The target was an IS3 family transposase from Gammaproteobacteria.

Target sequence: MTNKEVLMNSKRYPEEFKIEAVKQVTEKGHSVADVANRLGTTTHSLYAWIKRYGPDSSQYQAQSDESAEIRRLKKELQRVTEERDILKKAAVYFASQSD

Starting minibinder sequence: SFELINQLITLKIEADIAFAKLFAATSKKVIRYYQREIMRIYYEISKVKRELRASFIRNGGFTPREAEILANIIAREIGLM

Modelled complex:
């Protein structure tokens, strides 16, 4: 268990795999035990991945006052603006591609 | 490039099929086969995503930060995030 758990929690698991494993629980409705068993990992690891990548991650924190909501909205605006600017640059790049 | 994006889409489809077969399996031999197959597919996804990011930097004039954000946007649209 401990050696297997250490190996299963190493950097050898791609982030995209962990995210998909979590979706098998949160979106497809499979049990944590079943997902962990069929993927060859531990329930301990899968619970940790659910905490990190699941719907209850820190981005779902409720806002309790106006100042906190303003900070949240400013941060979201900054993120959306950055993505919009990158997508504009990407649109020019993709338009110039011959393939 | 579009080739690398198409590779990611194909790999995601293969991953979805492999997961479906994993959860439909009734024998340990078949479960072990799809465990290994899923790991192979997700290592390849990680590799192709890195190649996509590198291509944006090398060929698109994106900074490393911009390339990472763009690769993540694409991955999200494909359903990898």
């Amino acid at each position: 268990m401990t050696n297997k758990e250490v190996l299963m929690n190493s950097k050898r698991y791609p982030e995209e795999f962990k995210i998909e494993a979590v979706k098998q629980v949160t979106e497809k409705g499979h049990s944590v035990a079943d997902v962990a068993n069929r993927l060859g990992t531990t329930t301990h690891s899968l619970y940790a991945w659910i905490k990190r990548y699941g719907p209850d991650s820190s981005q779902y924190q409720a806002q309790s006052d106006e100042s906190a909501e303003i900070r949240r909205l400013k941060k979201e605006l900054q993120r959306v603006t950055e993505e919009r600017d990158i997508l504009k640059k990407a649109a020019v790049y993709f338009a110039s591609q011959s393939d | 490039s579009f080739e690398l994006i198409n590779q990611l889409i194909t790999l995601k489809i293969e991953a979805d099929i492999a997961f479906a077969k994993l959860f439909a399996a009734t024998s340990k031999k078949v479960i072990r086969y799809y465990q290994r197959e899923i790991m192979r597919i997700y290592y390849e996804i990680s590799k192709v995503k890195r190649e996509l990011r590198a291509s944006f930097i090398r060929n698109g004039g994106f900074t490393p930060r911009e390339a990472e954000i763009l690769a993540n946007i694409i991955a999200r649209e494909i359903g990898l995030m």

All structures and binding changes here were computed predictions, not measurements.

## Variant 1

Under F to Q at position 23 and R to K at position 65, the predicted interface became weaker. The binder's F23 had rested against target Q24, H30, D34, V35 and R38, while its R65 paired with target E82. Lysine kept the charge, making the lost ring the likelier cause, but the variant could not be placed reliably.

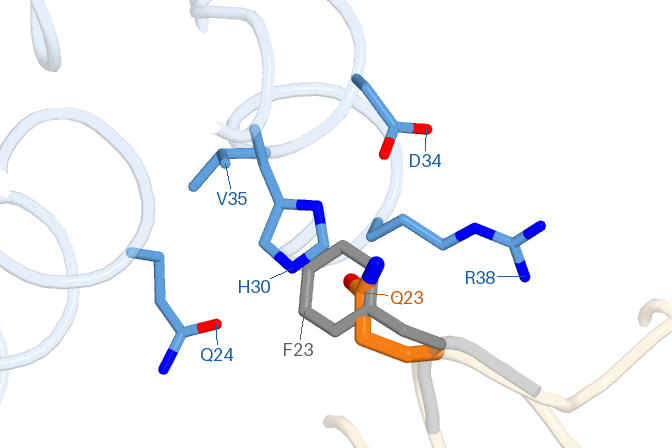
F to Q at position 23, with the old side chain gray, the new one orange and target Q24, H30, D34, V35 and R38 blue. The close-ups each come from a single predicted structure, whose polar contacts are dashed; a bond that most other predictions lack is treated as absent in the text.

## Variant 2

The mutant with E to Y at position 66 was expected to bind more avidly, and became the reference. On helix 3, the glutamate had touched target I86 and formed a salt bridge with K89. The tyrosine instead met target L73 as the binder shifted, bringing its L70 onto target L77 and its I5 and F56 off target F94. The ring may have favored this different seating.

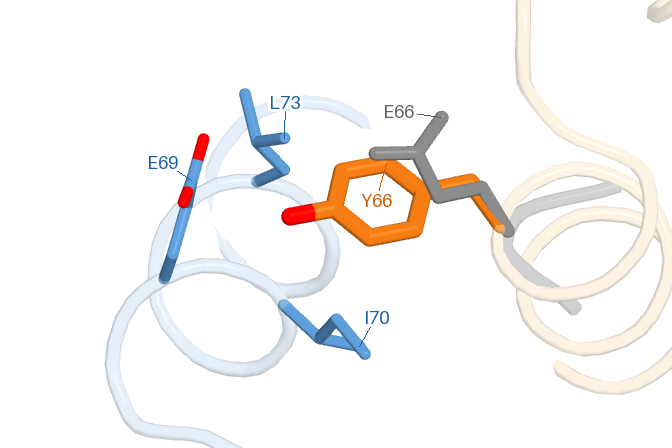
E to Y at position 66, with target E69, I70 and L73.

## Variant 3

After Y to E at position 66 and M to Q at position 81, modelled binding was reduced. The glutamate recovered target I86 and K89, and the binder's terminal Q81 met target I19 and hydrogen-bonded through its backbone to K23. These gains apparently did not make up for losing the tyrosine.

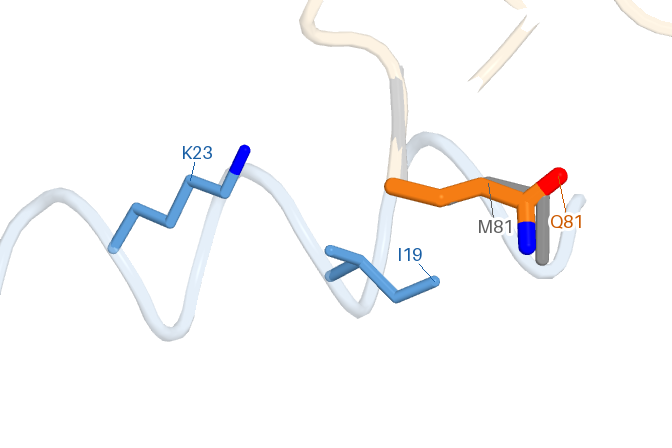
M to Q at position 81, beside target I19 and K23.

## Variant 4

With Y to R at position 43 and M to A at position 81, predicted affinity fell. The binder's Y43, on helix 2, had lain against target P14 and bonded to the backbone of R12; arginine only grazed them. That loss plausibly outweighed the alanine's new backbone hydrogen bond to target K23.

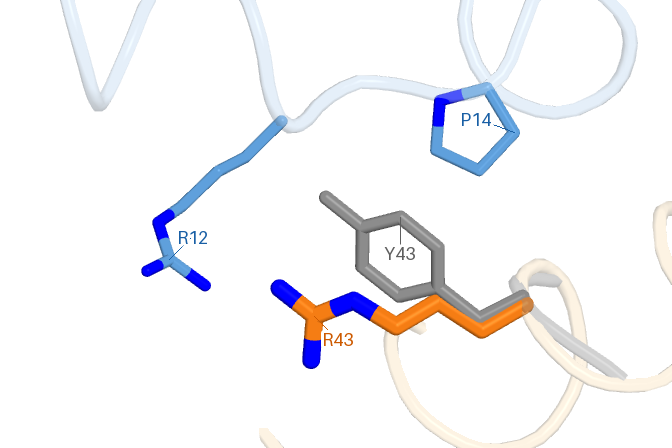
Y to R at position 43, near target R12 and P14.

## Variant 5

For F to D at position 19, computed affinity sank far below the reference. This helix 1 ring had contacted target F17, E20, Q24 and L39, and no dependable binding mode emerged without it. Aspartate presumably removed hydrophobic packing while bringing a negative charge near target E20.

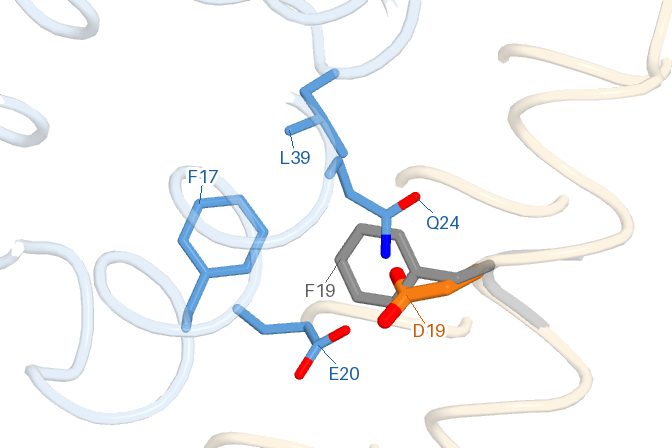
F to D at position 19, overlaid on the earlier pose with target F17, E20, Q24 and L39.

## Variant 6

Together, F to W at position 2 and I to M at position 74 lowered predicted affinity. The phenylalanine had touched target R84, whereas tryptophan reached F94, which the methionine only brushed. The binder's I5 and F56 regained target F94, and its L70 left target L77. This exchange did not clearly explain the decline.

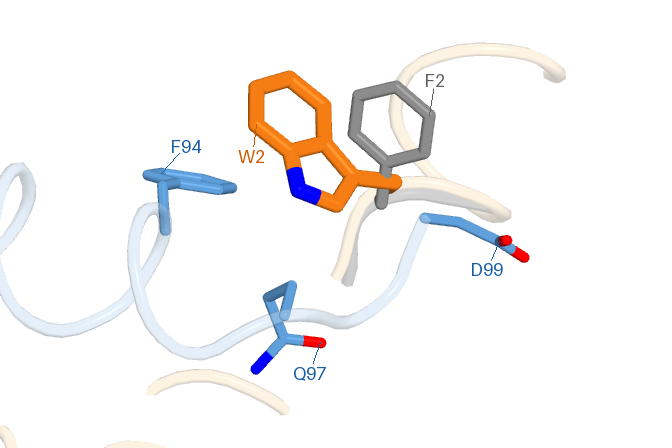
F to W at position 2, with target F94, Q97 and D99.

## Variant 7

Under M to R at position 39, the modelled interface became much weaker. The helix 2 methionine had contacted target Y13 and F17. Arginine hydrogen-bonded to target Y13 and the L39 backbone but left F17, and the binder's Y43 lost its contacts. The new bonds seemed a poor substitute for nonpolar packing against both rings.

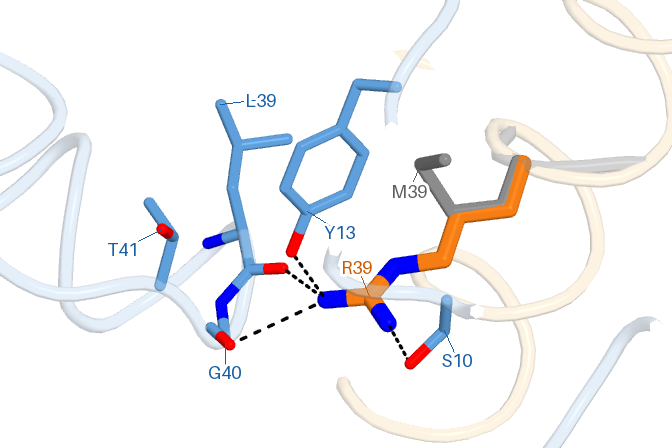
M to R at position 39, among target S10, Y13, L39, G40 and T41.

## Variant 8

The mutant with I to H at position 31 was expected to bind far less avidly than the reference. Like isoleucine, histidine leaned on target R38, and it added a hydrogen bond to that residue's backbone. The binder shifted and its L70 left target L77, but the local contacts did not account for so large a drop.

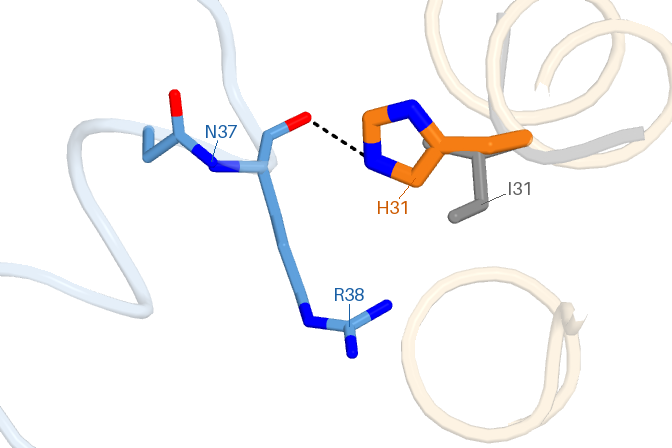
I to H at position 31, beside target N37 and R38.

## Variant 9

After I to V at position 38 and I to Y at position 45, predicted binding was reduced. These helix 2 positions kept their respective target partners, F17 and E16. The binder moved, however, gaining contacts with target T81 and R84 while its L22 left target L39 and its L70 left target L77. Altered side-chain volumes may have disturbed the fit.

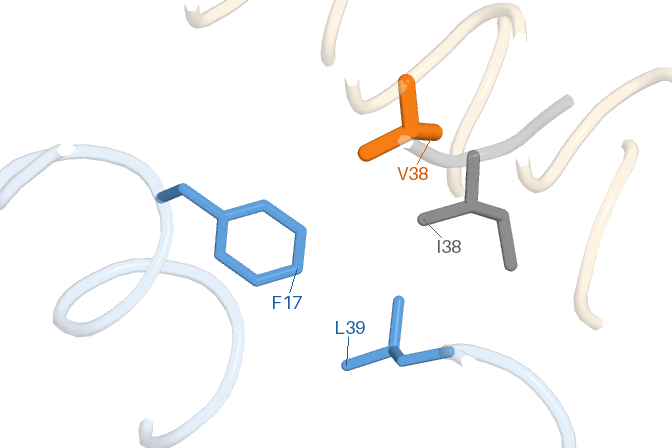
I to V at position 38, with target F17 and L39.

## Variant 10

With S to N at position 1 and F to M at position 23, computed affinity rose, and both mutations were carried forward. Neither residue at position 1 engaged the target steadily. Methionine gave up target Q24 and D34, kept H30, V35 and R38, and added a backbone hydrogen bond to R38. Its flexibility may have helped, although it was not tested alone. The binder's L70 again left target L77, so that contact looked dispensable.

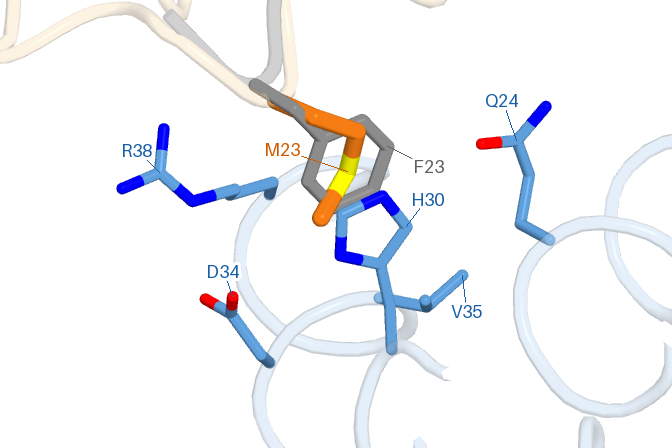
F to M at position 23, among target Q24, H30, D34, V35 and R38.

## Variant 11

For L to W at position 22 with R to N at position 76, predicted affinity dropped far below the reference. The leucine had fitted against target R38 and L39, whereas the arginine scarcely reached target Q63. Tryptophan's bulk was the likelier problem, though there was no trustworthy pose to inspect.

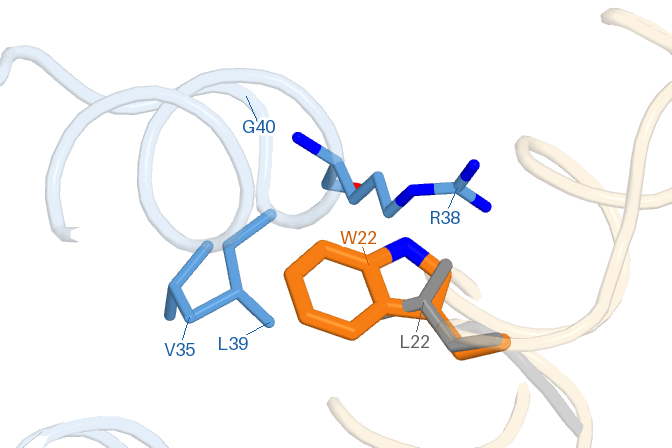
L to W at position 22, overlaid on the earlier pose with target V35, R38, L39 and G40.

## Variant 12

Repeated on the current reference, M to R at position 39 lowered modelled affinity. Arginine again kept target Y13, bonded to the L39 backbone and gave up F17. This time the binder's F19 also lost target F17, reinforcing the impression that this ring needed nonpolar cover.

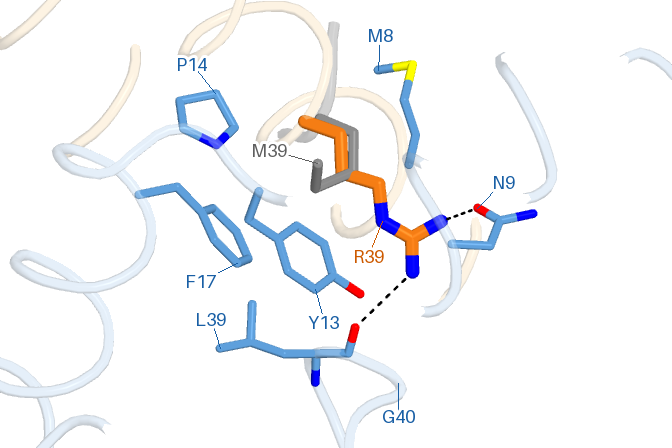
M to R at position 39, with target residues including Y13, F17 and L39.

## Variant 13

Under I to S at position 5 and Q to R at position 35, the predicted interface became stronger, giving a new reference. Serine dropped the isoleucine's contact with target L77. On helix 2, glutamine had bonded to the backbone of target R38; arginine bonded to those of both N37 and R38 and lay along L39 and G40. Its reach and multiple donors probably suited these carbonyls, though neither mutation was isolated. The binder's Y43 lost its bond to target R12.

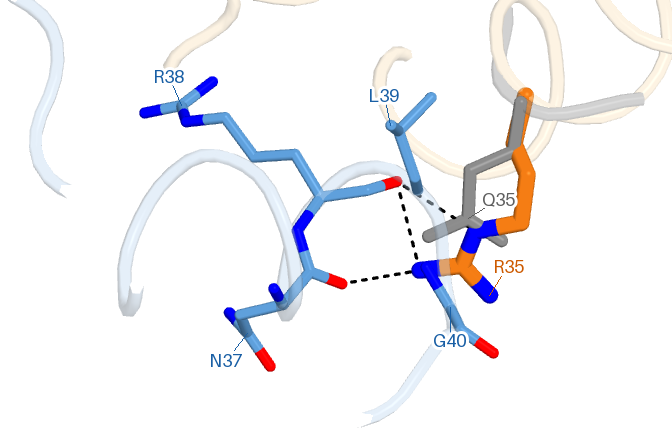
Q to R at position 35, with target N37, R38, L39 and G40.

## Variant 14

The mutant with N to L at position 1 and L to F at position 22 was expected to bind far less avidly. Position 1 lost the contact it had by then acquired with target Y93. Phenylalanine preserved the contacts at position 22, but the binder's F19 left target L39 and its R35 lost target N37 and G40. The larger side chain may have displaced its neighbors.

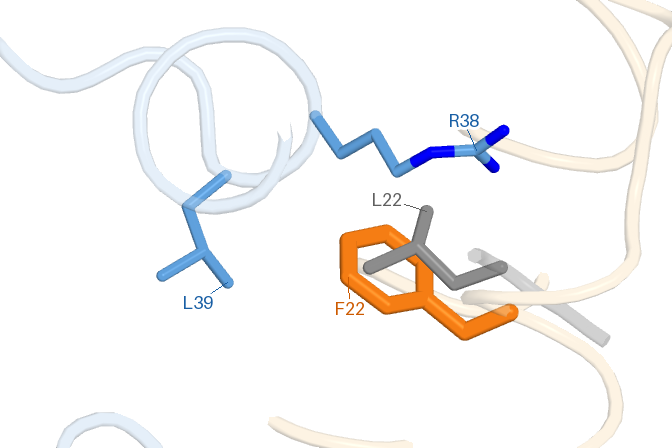
L to F at position 22, beside target R38 and L39.

## Variant 15

After F to H at position 19 and Y to D at position 66, predicted binding was sharply reduced, with no convincing placement. The binder's Y66 no longer had a stable partner in the reference, which pointed toward position 19. Histidine, like aspartate, was probably too polar for target F17 and L39.

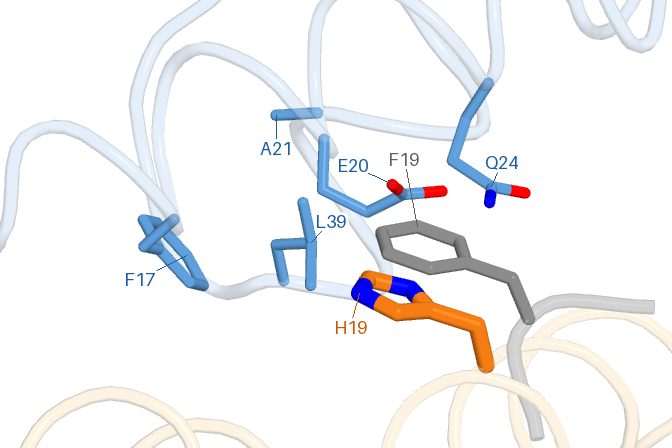
F to H at position 19, among target F17, E20, A21, Q24 and L39.

## Variant 16

With L to W at position 22 and R to N at position 35, computed affinity fell steeply. Tryptophan retained target R38 and L39, but the short asparagine kept only the bond to the R38 backbone. The binder's F19 again lost target L39, consistent with crowding by an aromatic residue at position 22.

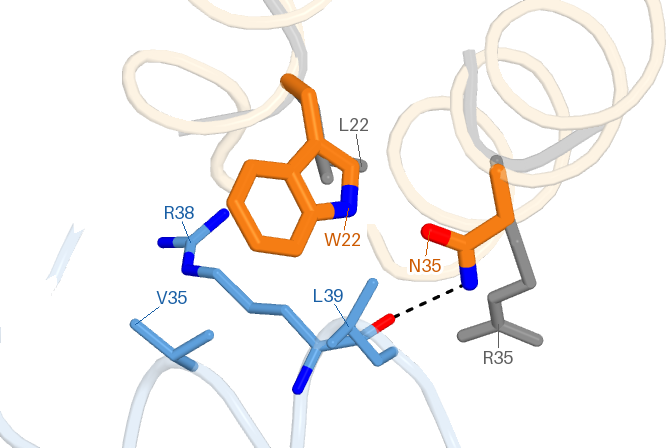
L to W at position 22 and R to N at position 35, with target V35, R38 and L39.

## Variant 17

For N to R at position 1 with Y to H at position 66, predicted affinity sank below the reference. Position 1 traded target Y93 for a glancing approach to Q97. Histidine reached target I86, and contacts with target R12, E82 and A90 returned elsewhere. Losing Y93 may have mattered, but the contacts gave no clear explanation.

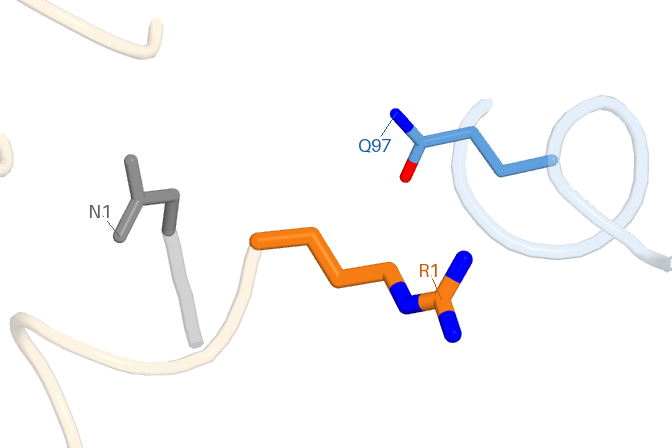
N to R at position 1, near target Q97.

## What the predictions favored

The best design was variant 13, predicted to bind far better than the start. It carried S to N at position 1, I to S at position 5, F to M at position 23, Q to R at position 35 and E to Y at position 66.

Final sequence: NFELSNQLITLKIEADIAFAKLMAATSKKVIRYYRREIMRIYYEISKVKRELRASFIRNGGFTPRYAEILANIIAREIGLM

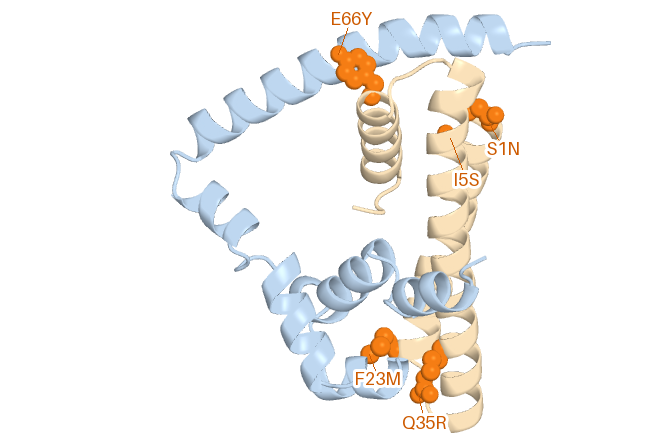
The final complex, with the target pale blue, the binder pale orange and side chains that differ from the start as orange spheres.

The predictions favored a hydrophobic face on binder helices 1 and 2: phenylalanine at position 19 against target F17 and L39, leucine at 22 and isoleucine at 31 against target R38, and methionine at 39 across target Y13 and F17. The binder's I38 and Y42 also covered target F17. Flexible methionine at 23 and a long hydrogen-bond donor, arginine, at 35 appeared to suit the region around target R38, though each arrived with a second mutation.

In the confidently modelled final interface, binder K12 and K49 paired with target E20 and E16, while binder N1, S55, F56 and N59 gathered around target Y93. Tyrosine at 66 helped when introduced but ended without a steady contact.

The predictions argued against polar or charged replacements at 19, arginine at 39, histidine at 31 and, on the evidence of paired mutations, aromatic bulk at 22. Extra hydrogen bonds did not appear to compensate for uncovering target F17.